Engineer: The target is a helix-turn-helix DNA binding protein: MTAPSYGLIEVGNAAARALRAEVVDFTVTDAVVARTLARMRYRSQVQGQSAVDAETAERRDPVTAMAVSAIDGDRYVKLRELVEELWPQIEDRAASDSYMSRDQLARMLTVAEVAEAWQVSEQVVRDLIASGELSATRIGRPWRITVTDAEAYIARNRSGGDVE

The starting design is a minibinder of 63 residues: MIKLTKEIVADFIVEMNESDNIEENKELKKEAMDFIDKLLEEKGVKLESISIEEILNSWFKSQ

Structure prediction before any mutation:
Amino acid sequence: MTAPSYGLIEVGNAAARALRAEVVDFTVTDAVVARTLARMRYRSQVQGQSAVDAETAERRDPVTAMAVSAIDGDRYVKLRELVEELWPQIEDRAASDSYMSRDQLARMLTVAEVAEAWQVSEQVVRDLIASGELSATRIGRPWRITVTDAEAYIARNRSGGDVE
Amino acid sequence: MIKLTKEIVADFIVEMNESDNIEENKELKKEAMDFIDKLLEEKGVKLESISIEEILNSWFKSQ
């Protein structure tokens, strides 16, 4: 049994990009919903979650919950149909993105995602946030770390004082 | 422990849009900054007294 070469982050990003080309006046709300719908489909078809469990998991993110709650119902259905229609293109893009560069991961990361990327425990990441060494923002309950802030931490904590 | 600023919230909105279009991102950031100014004026509050969740919820409802 073989896992695909891409994950939730890549498939969500690929969906937002693919649907942007097909939807007039594509909004931030549309981007979040497109990402969510694609991630729900991935959870169901690749990770074996029920449709209800997949939706519940995605709605734990406050941003997702806000966007899905705000979007017009007809618009939601349209985006869902587009994700289904464009799924082969979305998967191809997600696989290509994952293969080409890991440095192009999502610009906003959770504690778990930073921990995985840095191969440290989530507690190490939380301790860095608590100490102020890693800049992060709370949206609802989860911390969000921008790629820029993670890179700044790495730059500050690379070897001692060579250039700077 | 980054202090919340209007620019930080606007940058977050731009990141959620997930576009590589530089001009689109520039315009969206200005739109988000203007939206935040208007929202603060309408509610009669300062940025430090409103949650980022309330700002984002208002943003999503305005679209």
């Amino acid at each position: 049994m073989t896992a695909p070469s891409y994950g939730l982050i890549e498939v969500g990003n690929a969906a937002a990009r693919a649907l942007r080309a097909e939807v007039v006046d594509f909004t931030v709300t549309d981007a979040v919903v497109a990402r969510t719908l694609a991630r729900m489909r991935y959870r169901s078809q690749v990770q074996g979650q029920s449709a209800v469990d997949a939706e519940t998991a995605e709605r734990r993110d406050p941003v997702t919950a806000m966007a899905v709650s705000a979007i017009d119902g007809d618009r939601y259905v349209k985006l869902r149909e587009l994700v289904e229609e464009l799924w082969p293109q979305i998967e191809d893009r997600a696989a290509s993105d994952s293969y080409m560069s890991r440095d192009q991961l999502a610009r906003m990361l959770t504690v778990a995602e930073v921990a995985e990327a840095w191969q440290v425990s989530e507690q190490v990441v939380r301790d860095l946030i608590a100490s102020g060494e890693l800049s992060a923002t709370r949206i609802g309950r989860p911390w969000r770390i921008t790629v820029t802030d993670a890179e700044a931490y790495i730059a500050r904590n690379r070897s001692g004082g060579d250039v700077e | 422990m980054i202090k919340l600023t209007k620019e930080i919230v606007a940058d977050f909105i731009v990141e959620m849009n997930e576009s590589d279009n530089i001009e689109e991102n520039k315009e969206l950031k200005k739109e988000a900054m203007d939206f935040i100014d208007k929202l603060l004026e309408e509610k009669g509050v300062k940025l430090e007294s409103i949650s980022i969740e309330e700002i984002l919820n208002s943003w999503f409802k305005s679209q």

Where do they meet?

Analyst: All structures and binding effects here are inferred by computation, not observed. The site has a hydrophobic patch, including target V28, V32, V63 and M66, beside a polar edge with N13, R17, R20 and R35. The binder covers the patch mainly with its first and third helices, while the loop after its first helix meets the arginines.

Engineer: How does the first trial go, with binder substitutions N17D and E18G?

Analyst: It comes out far behind the start in the prediction. Binder N17, ending the first helix, rests against target V28, while loop residue E18 forms a salt bridge with target R35. Both have backbone hydrogen bonds with target R20. The variant has no reliable placement, perhaps because aspartate puts charge beside a valine and glycine loosens the loop.

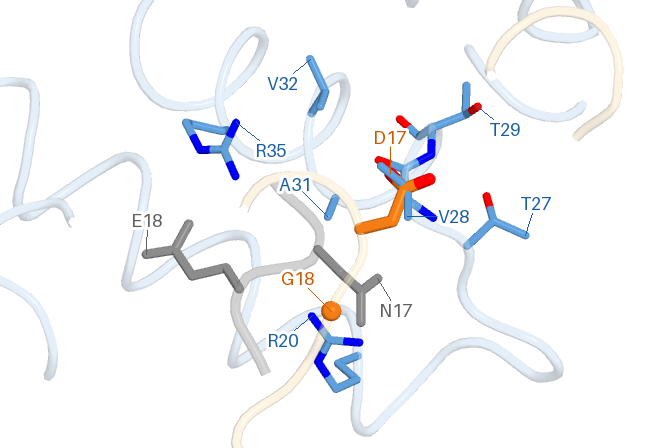
N17D and E18G are overlaid on the earlier pose near target R20, V28 and R35, with old side chains gray, new ones orange and target residues blue. Dashes in these pictures mark polar contacts in a single prediction; some don't hold up in repeat predictions, and the text doesn't count them.

Engineer: What about E15W with N57I?

Analyst: That pair also falls far behind. Binder E15, in the first helix, has no consistent partner, and N57, in the third, lies against target M66. Both become more hydrophobic, but no dependable pose emerges, and the old contacts don't explain why.

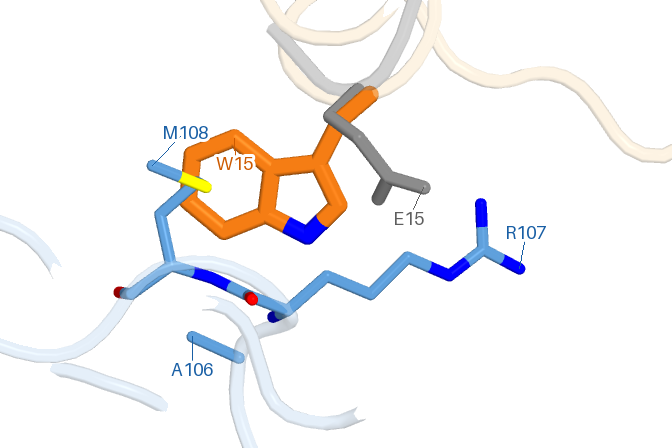
E15W is overlaid on the earlier pose near target A106, R107 and M108.

Engineer: And N57R with F60A?

Analyst: The prediction puts it far behind, with its position uncertain. Binder F60 reaches from the third helix to target T29, V32, V63, M66 and A67. Alanine would leave much of that space empty, and arginine would bring charge against M66. Either could hurt.

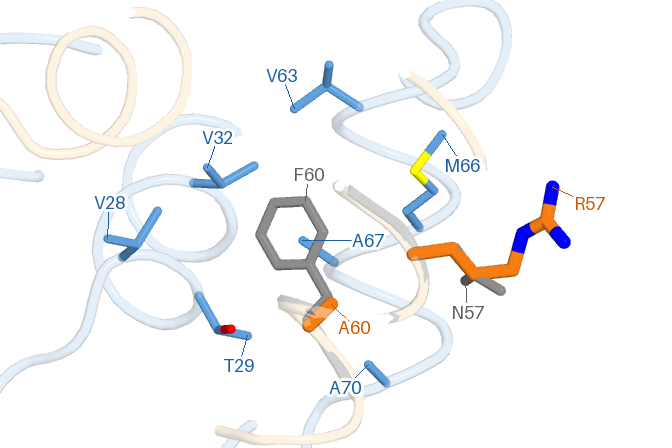
N57R and F60A are overlaid on the earlier pose near target V32, V63 and M66.

Engineer: What happens with S19E and N57F?

Analyst: This one comes out ahead and becomes the current lead. In the binder's loop, S19 only grazes target R20, whereas E19 lies along it and forms a salt bridge. F57 keeps the contact with target M66, offering a broad ring that suits methionine. The pose also shifts, bringing binder I13 against target V28, so the gain has several possible sources.

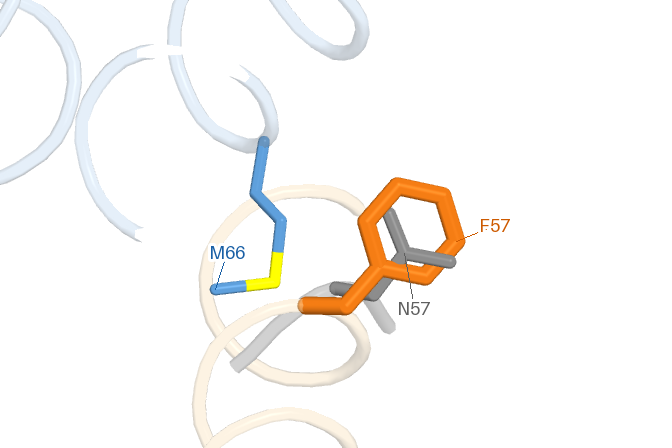
N57F is shown with target M66.

Engineer: Building on that, what do M1S and D20K do?

Analyst: They land far behind the current lead, without a settled pose. Binder M1 has no regular contact, but loop residue D20 pairs with target R17. Lysine there would plausibly turn attraction into repulsion.

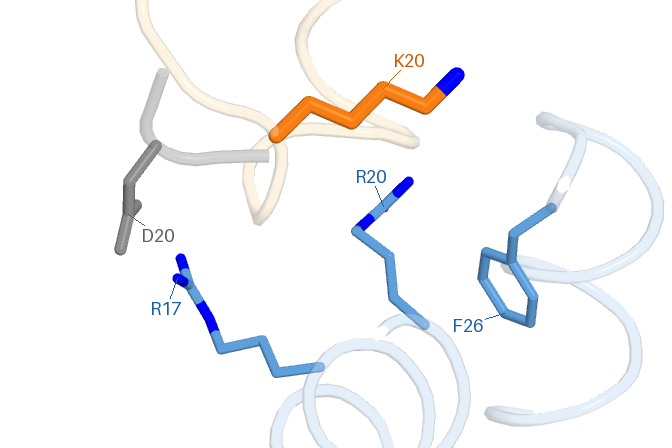
D20K is overlaid on the earlier pose near target R17, R20 and F26.

Engineer: How about N17L and E18Q?

Analyst: Far behind again, with no trustworthy placement. In the current lead, binder N17 has an extra hydrogen bond to target R20, and E18 forms salt bridges with target R17 and R35. Leucine's side chain cannot hydrogen bond and glutamine is uncharged, though the trial cannot show which change matters.

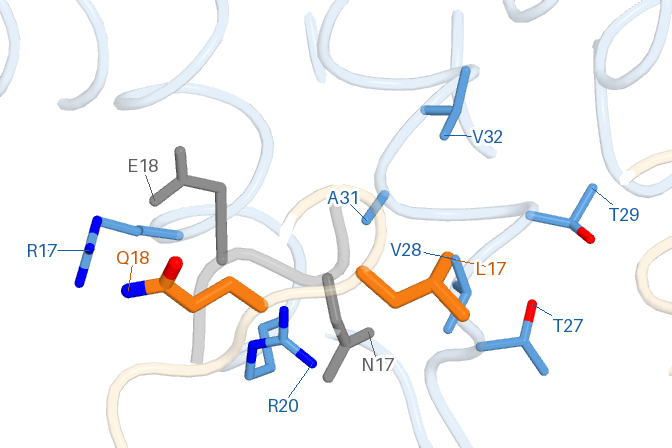
N17L and E18Q are overlaid on the earlier pose near target R17, R20 and V28.

Engineer: What of E18D, F57K and F60M together?

Analyst: They trail far behind, and the pose is unresolved. Aspartate keeps the charge but shortens the reach toward the target arginines. The binder also loses both rings beside target M66, and flexible lysine and methionine may cover that patch poorly.

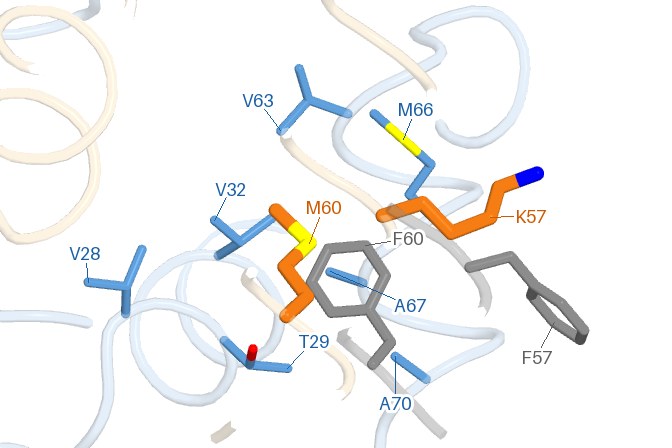
F57K and F60M are shown with target V32, V63, M66 and A70.

Engineer: Where do N17Q and D20T land?

Analyst: Far behind in the prediction, with no clear docking position. Glutamine lengthens the binder's amide side chain, possibly misaligning it with target R20. Threonine gives up the salt bridge to target R17, but its share of the decline is unknown.

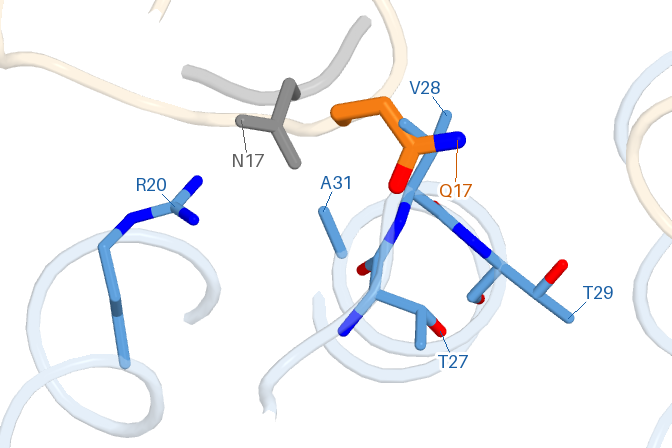
N17Q is overlaid on the earlier pose near target R20 and V28.

Engineer: And I2K with E18G?

Analyst: This variant drops far behind and cannot be placed reliably. Binder I2, near the chain's start, has no stable partner. E18 lies against target N13, A16 and R17, so glycine would remove packing as well as charge, and may make the loop too mobile.

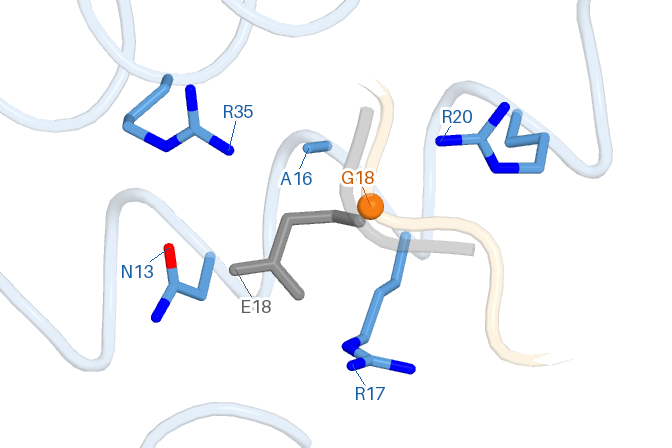
E18G is overlaid on the earlier pose near target N13, A16 and R17.

Engineer: What comes of I2S, E18M and Q in place of E53, that is, E53Q?

Analyst: They come out far ahead, and all three enter the current lead. Binder M18 gives up glutamate's salt bridges but still fits against target N13 and A16 and keeps the backbone hydrogen bond with R20. That suggests position 18 can do without charge if it covers this surface. In the third helix, Q53 retains target M66 and adds G140. S2 just brushes target A136 and W143, and binder N17 loses its extra hydrogen bond. No single substitution can take the credit.

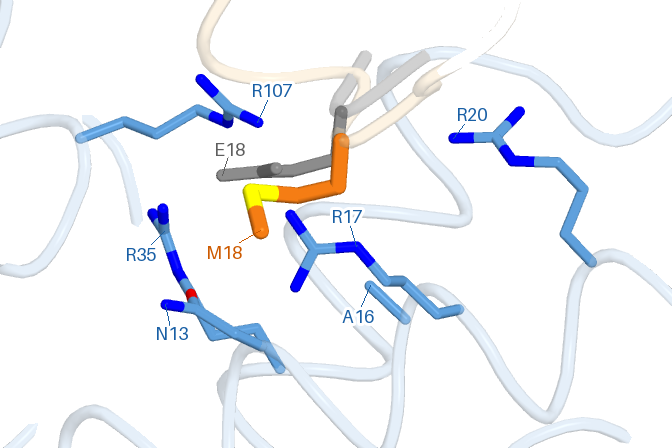
E18M is shown with target N13, A16, R17 and R20.

Engineer: From there, how do F12E and F60E fare?

Analyst: They fall far behind, leaving no credible pose. Binder F12, in the first helix, touches target V63, M108 and I139, while F60 sits amid the hydrophobic patch. Burying carboxylates in either place probably costs too much lost hydration.

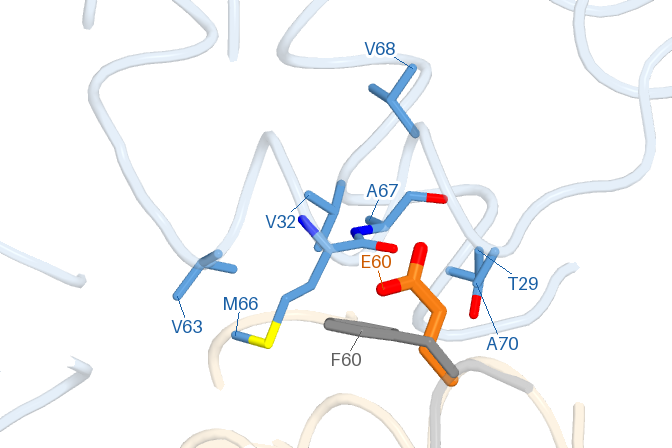
F60E is overlaid on the earlier pose near target V32, V63 and M66.

Engineer: What about M16L and D20S?

Analyst: The prediction puts this pair ahead, and both carry forward. In the binder's first helix, M16 touches target V28 and V32, whereas L16 meets V32 and V63. Branched, less flexible leucine may fit better between those valines. S20 has no lasting contact, so the salt bridge to target R17 appears dispensable, at least alongside L16.

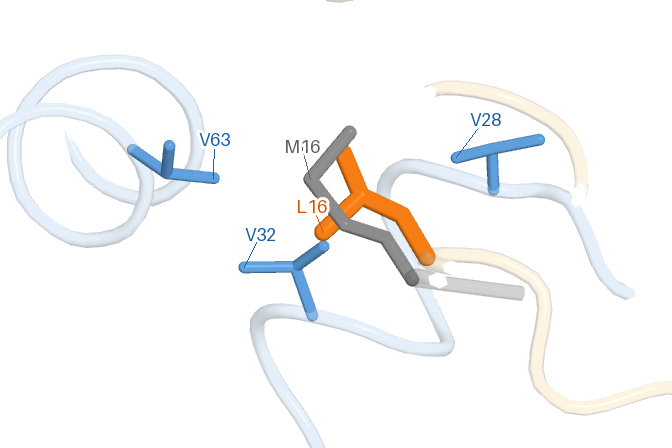
M16L is shown with target V28, V32 and V63.

Engineer: And M1S with F57K?

Analyst: That ends up far behind the current lead, with no firm placement. Binder F57 now covers target M66 and A70. Since M1 has no steady partner, trading the ring for a charged chain is the likelier cause.

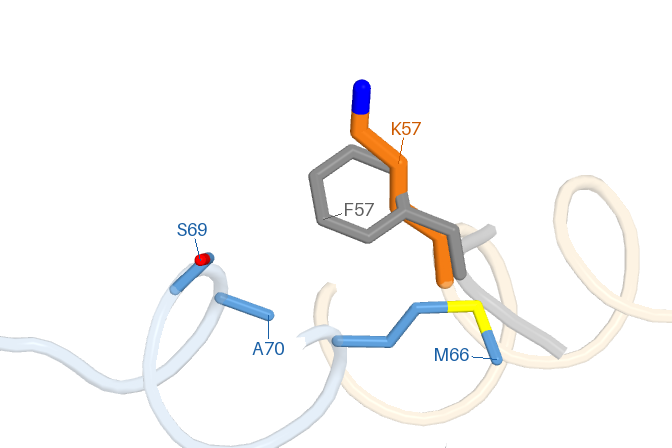
F57K is overlaid on the earlier pose near target M66, S69 and A70.

Engineer: How does L56F with F57M compare?

Analyst: It comes out far behind, its pose uncertain. Binder L56 and F57 both lean on target M66. The replacements are still hydrophobic, so shape may matter: a ring could crowd position 56, and methionine lacks a flat face at 57.

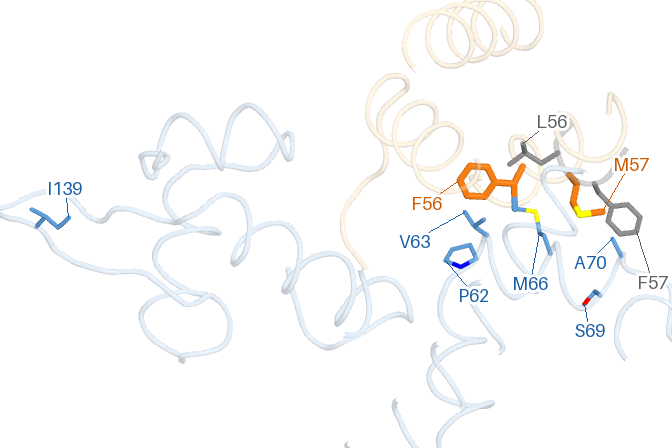
L56F and F57M are shown with target P62, V63, M66 and A70.

Engineer: What do N17Q and M18R give?

Analyst: A design far behind, with no dependable pose. Glutamine may be too long where binder N17 meets target V28. Arginine would replace methionine's packing against target N13 and A16 with a positive charge near the target's own arginines.

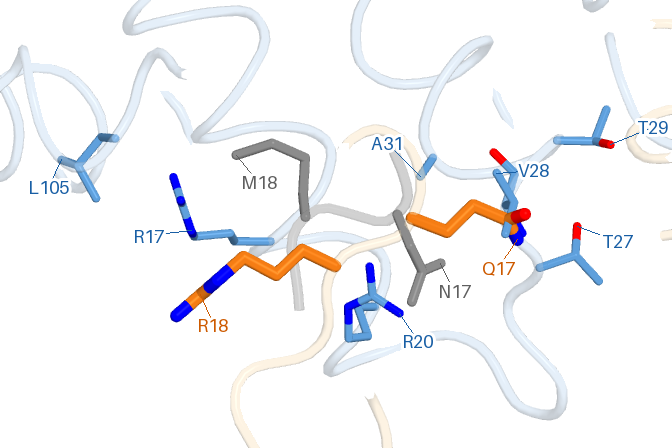
N17Q and M18R are overlaid on the earlier pose near target R17, R20 and V28.

Engineer: What about F12Y, Q53W and F60H?

Analyst: The prediction leaves them far behind and the placement unsettled. Tyrosine and histidine keep rings but bring polar atoms toward target V63 and its neighbours, which suggests aromaticity alone is not enough. Tryptophan's bulk beside target M66 and G140 could also be responsible.

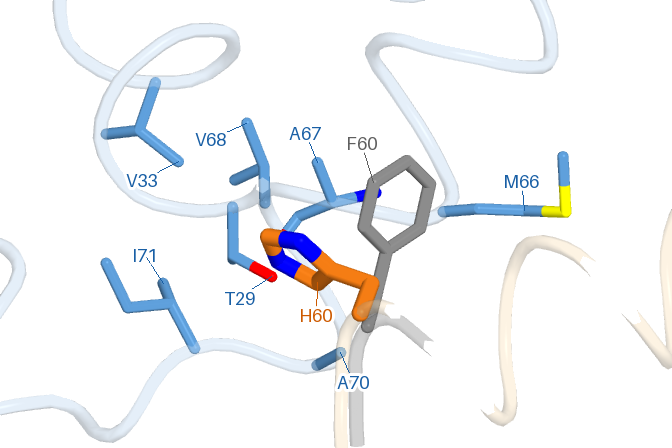
F60H is overlaid on the earlier pose near target T29, M66 and A67.

Engineer: And F12E, F57K and F60E?

Analyst: Far behind as well, with no convincing pose. Three binder rings that cover target residues such as V63, M66 and I139 all become charged, probably stripping away much of the hydrophobic interface.

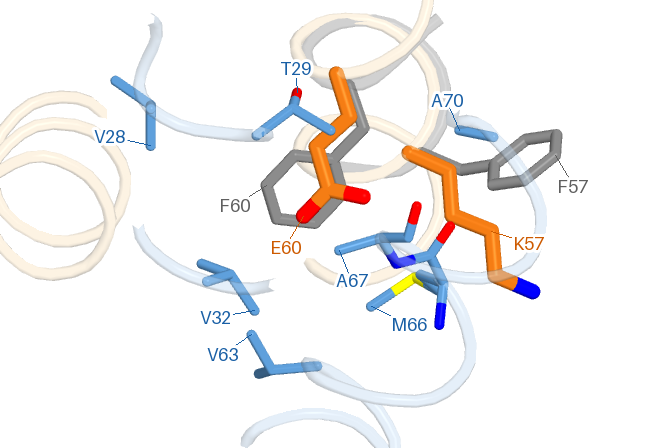
F57K and F60E are overlaid on the earlier pose near target V32, V63 and M66.

Engineer: How do E19R and F57Y turn out?

Analyst: They sit far behind, and the new contacts cannot be assigned. Binder E19 pairs with target R20, which arginine would be expected to repel. Tyrosine adds a hydroxyl near target M66 and A70, but its separate effect is unknown.

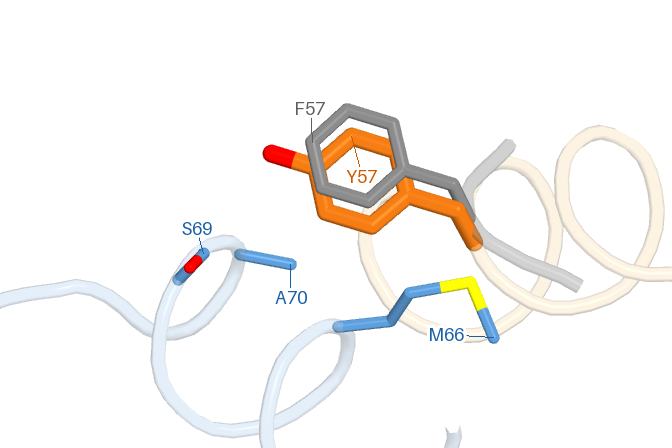
F57Y is overlaid on the earlier pose near target M66, S69 and A70.

Engineer: What happens with Q53Y and Q63W?

Analyst: The pair comes out far behind, without a reliable pose. Binder Q53 touches target M66 and G140, while terminal Q63 rests on target T27 and hydrogen bonds to the backbone of V28. Large rings may fit these spots poorly, and tryptophan could lose that bond.

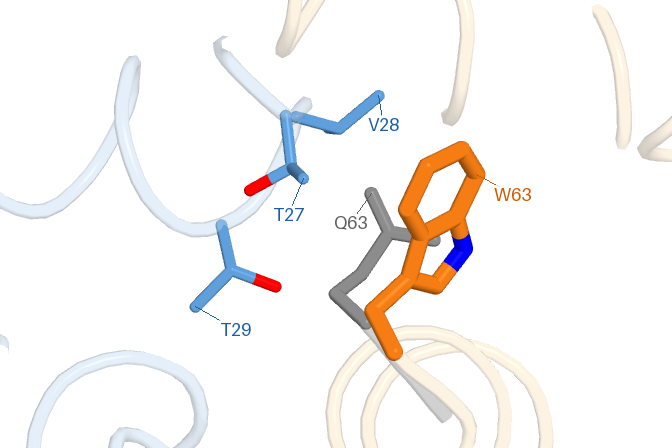
Q63W is overlaid on the earlier pose near target T27, V28 and T29.

Engineer: Which design is best overall?

Analyst: The current lead, carrying I2S, M16L, E18M, S19E, D20S, E53Q and N57F. It comes out far ahead of the start in the prediction, with a confidently modelled interface.

Its sequence is: MSKLTKEIVADFIVELNMESNIEENKELKKEAMDFIDKLLEEKGVKLESISIQEILFSWFKSQ

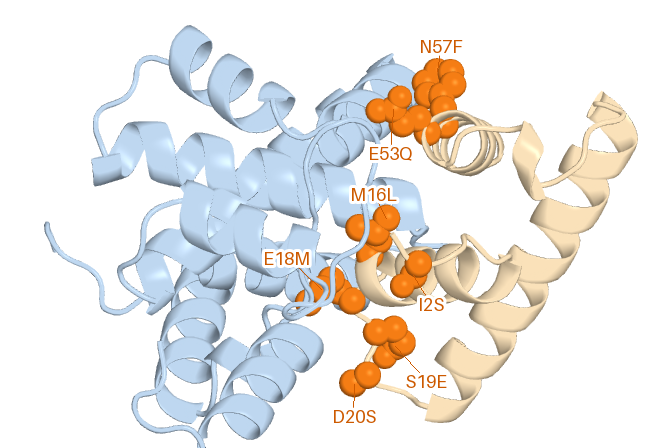
The whole final complex is shown with the target pale blue, the binder pale orange and side chains that differ from the start as orange spheres.

Engineer: So what does this target want from a binder?

Analyst: The predictions favor a closely fitted hydrophobic face. That means phenylalanine at binder positions 12, 57 and 60 and leucine at 16 and 56, together covering target V32, V63, M66 and their neighbours, with binder I13, L28 and W59 around target V28. At the edges, they favor a short amide at binder 17, methionine at 18 against target N13 and A16, glutamate at 19 for target R20, and glutamine at 53 and 63.

They disfavor charged or more polar replacements for the phenylalanines, large rings at binder 53, 56 and 63, glycine at 18, and positive charge at 18 through 20, facing the target's arginines. Every trial combines substitutions, so each preference for a single position remains an inference.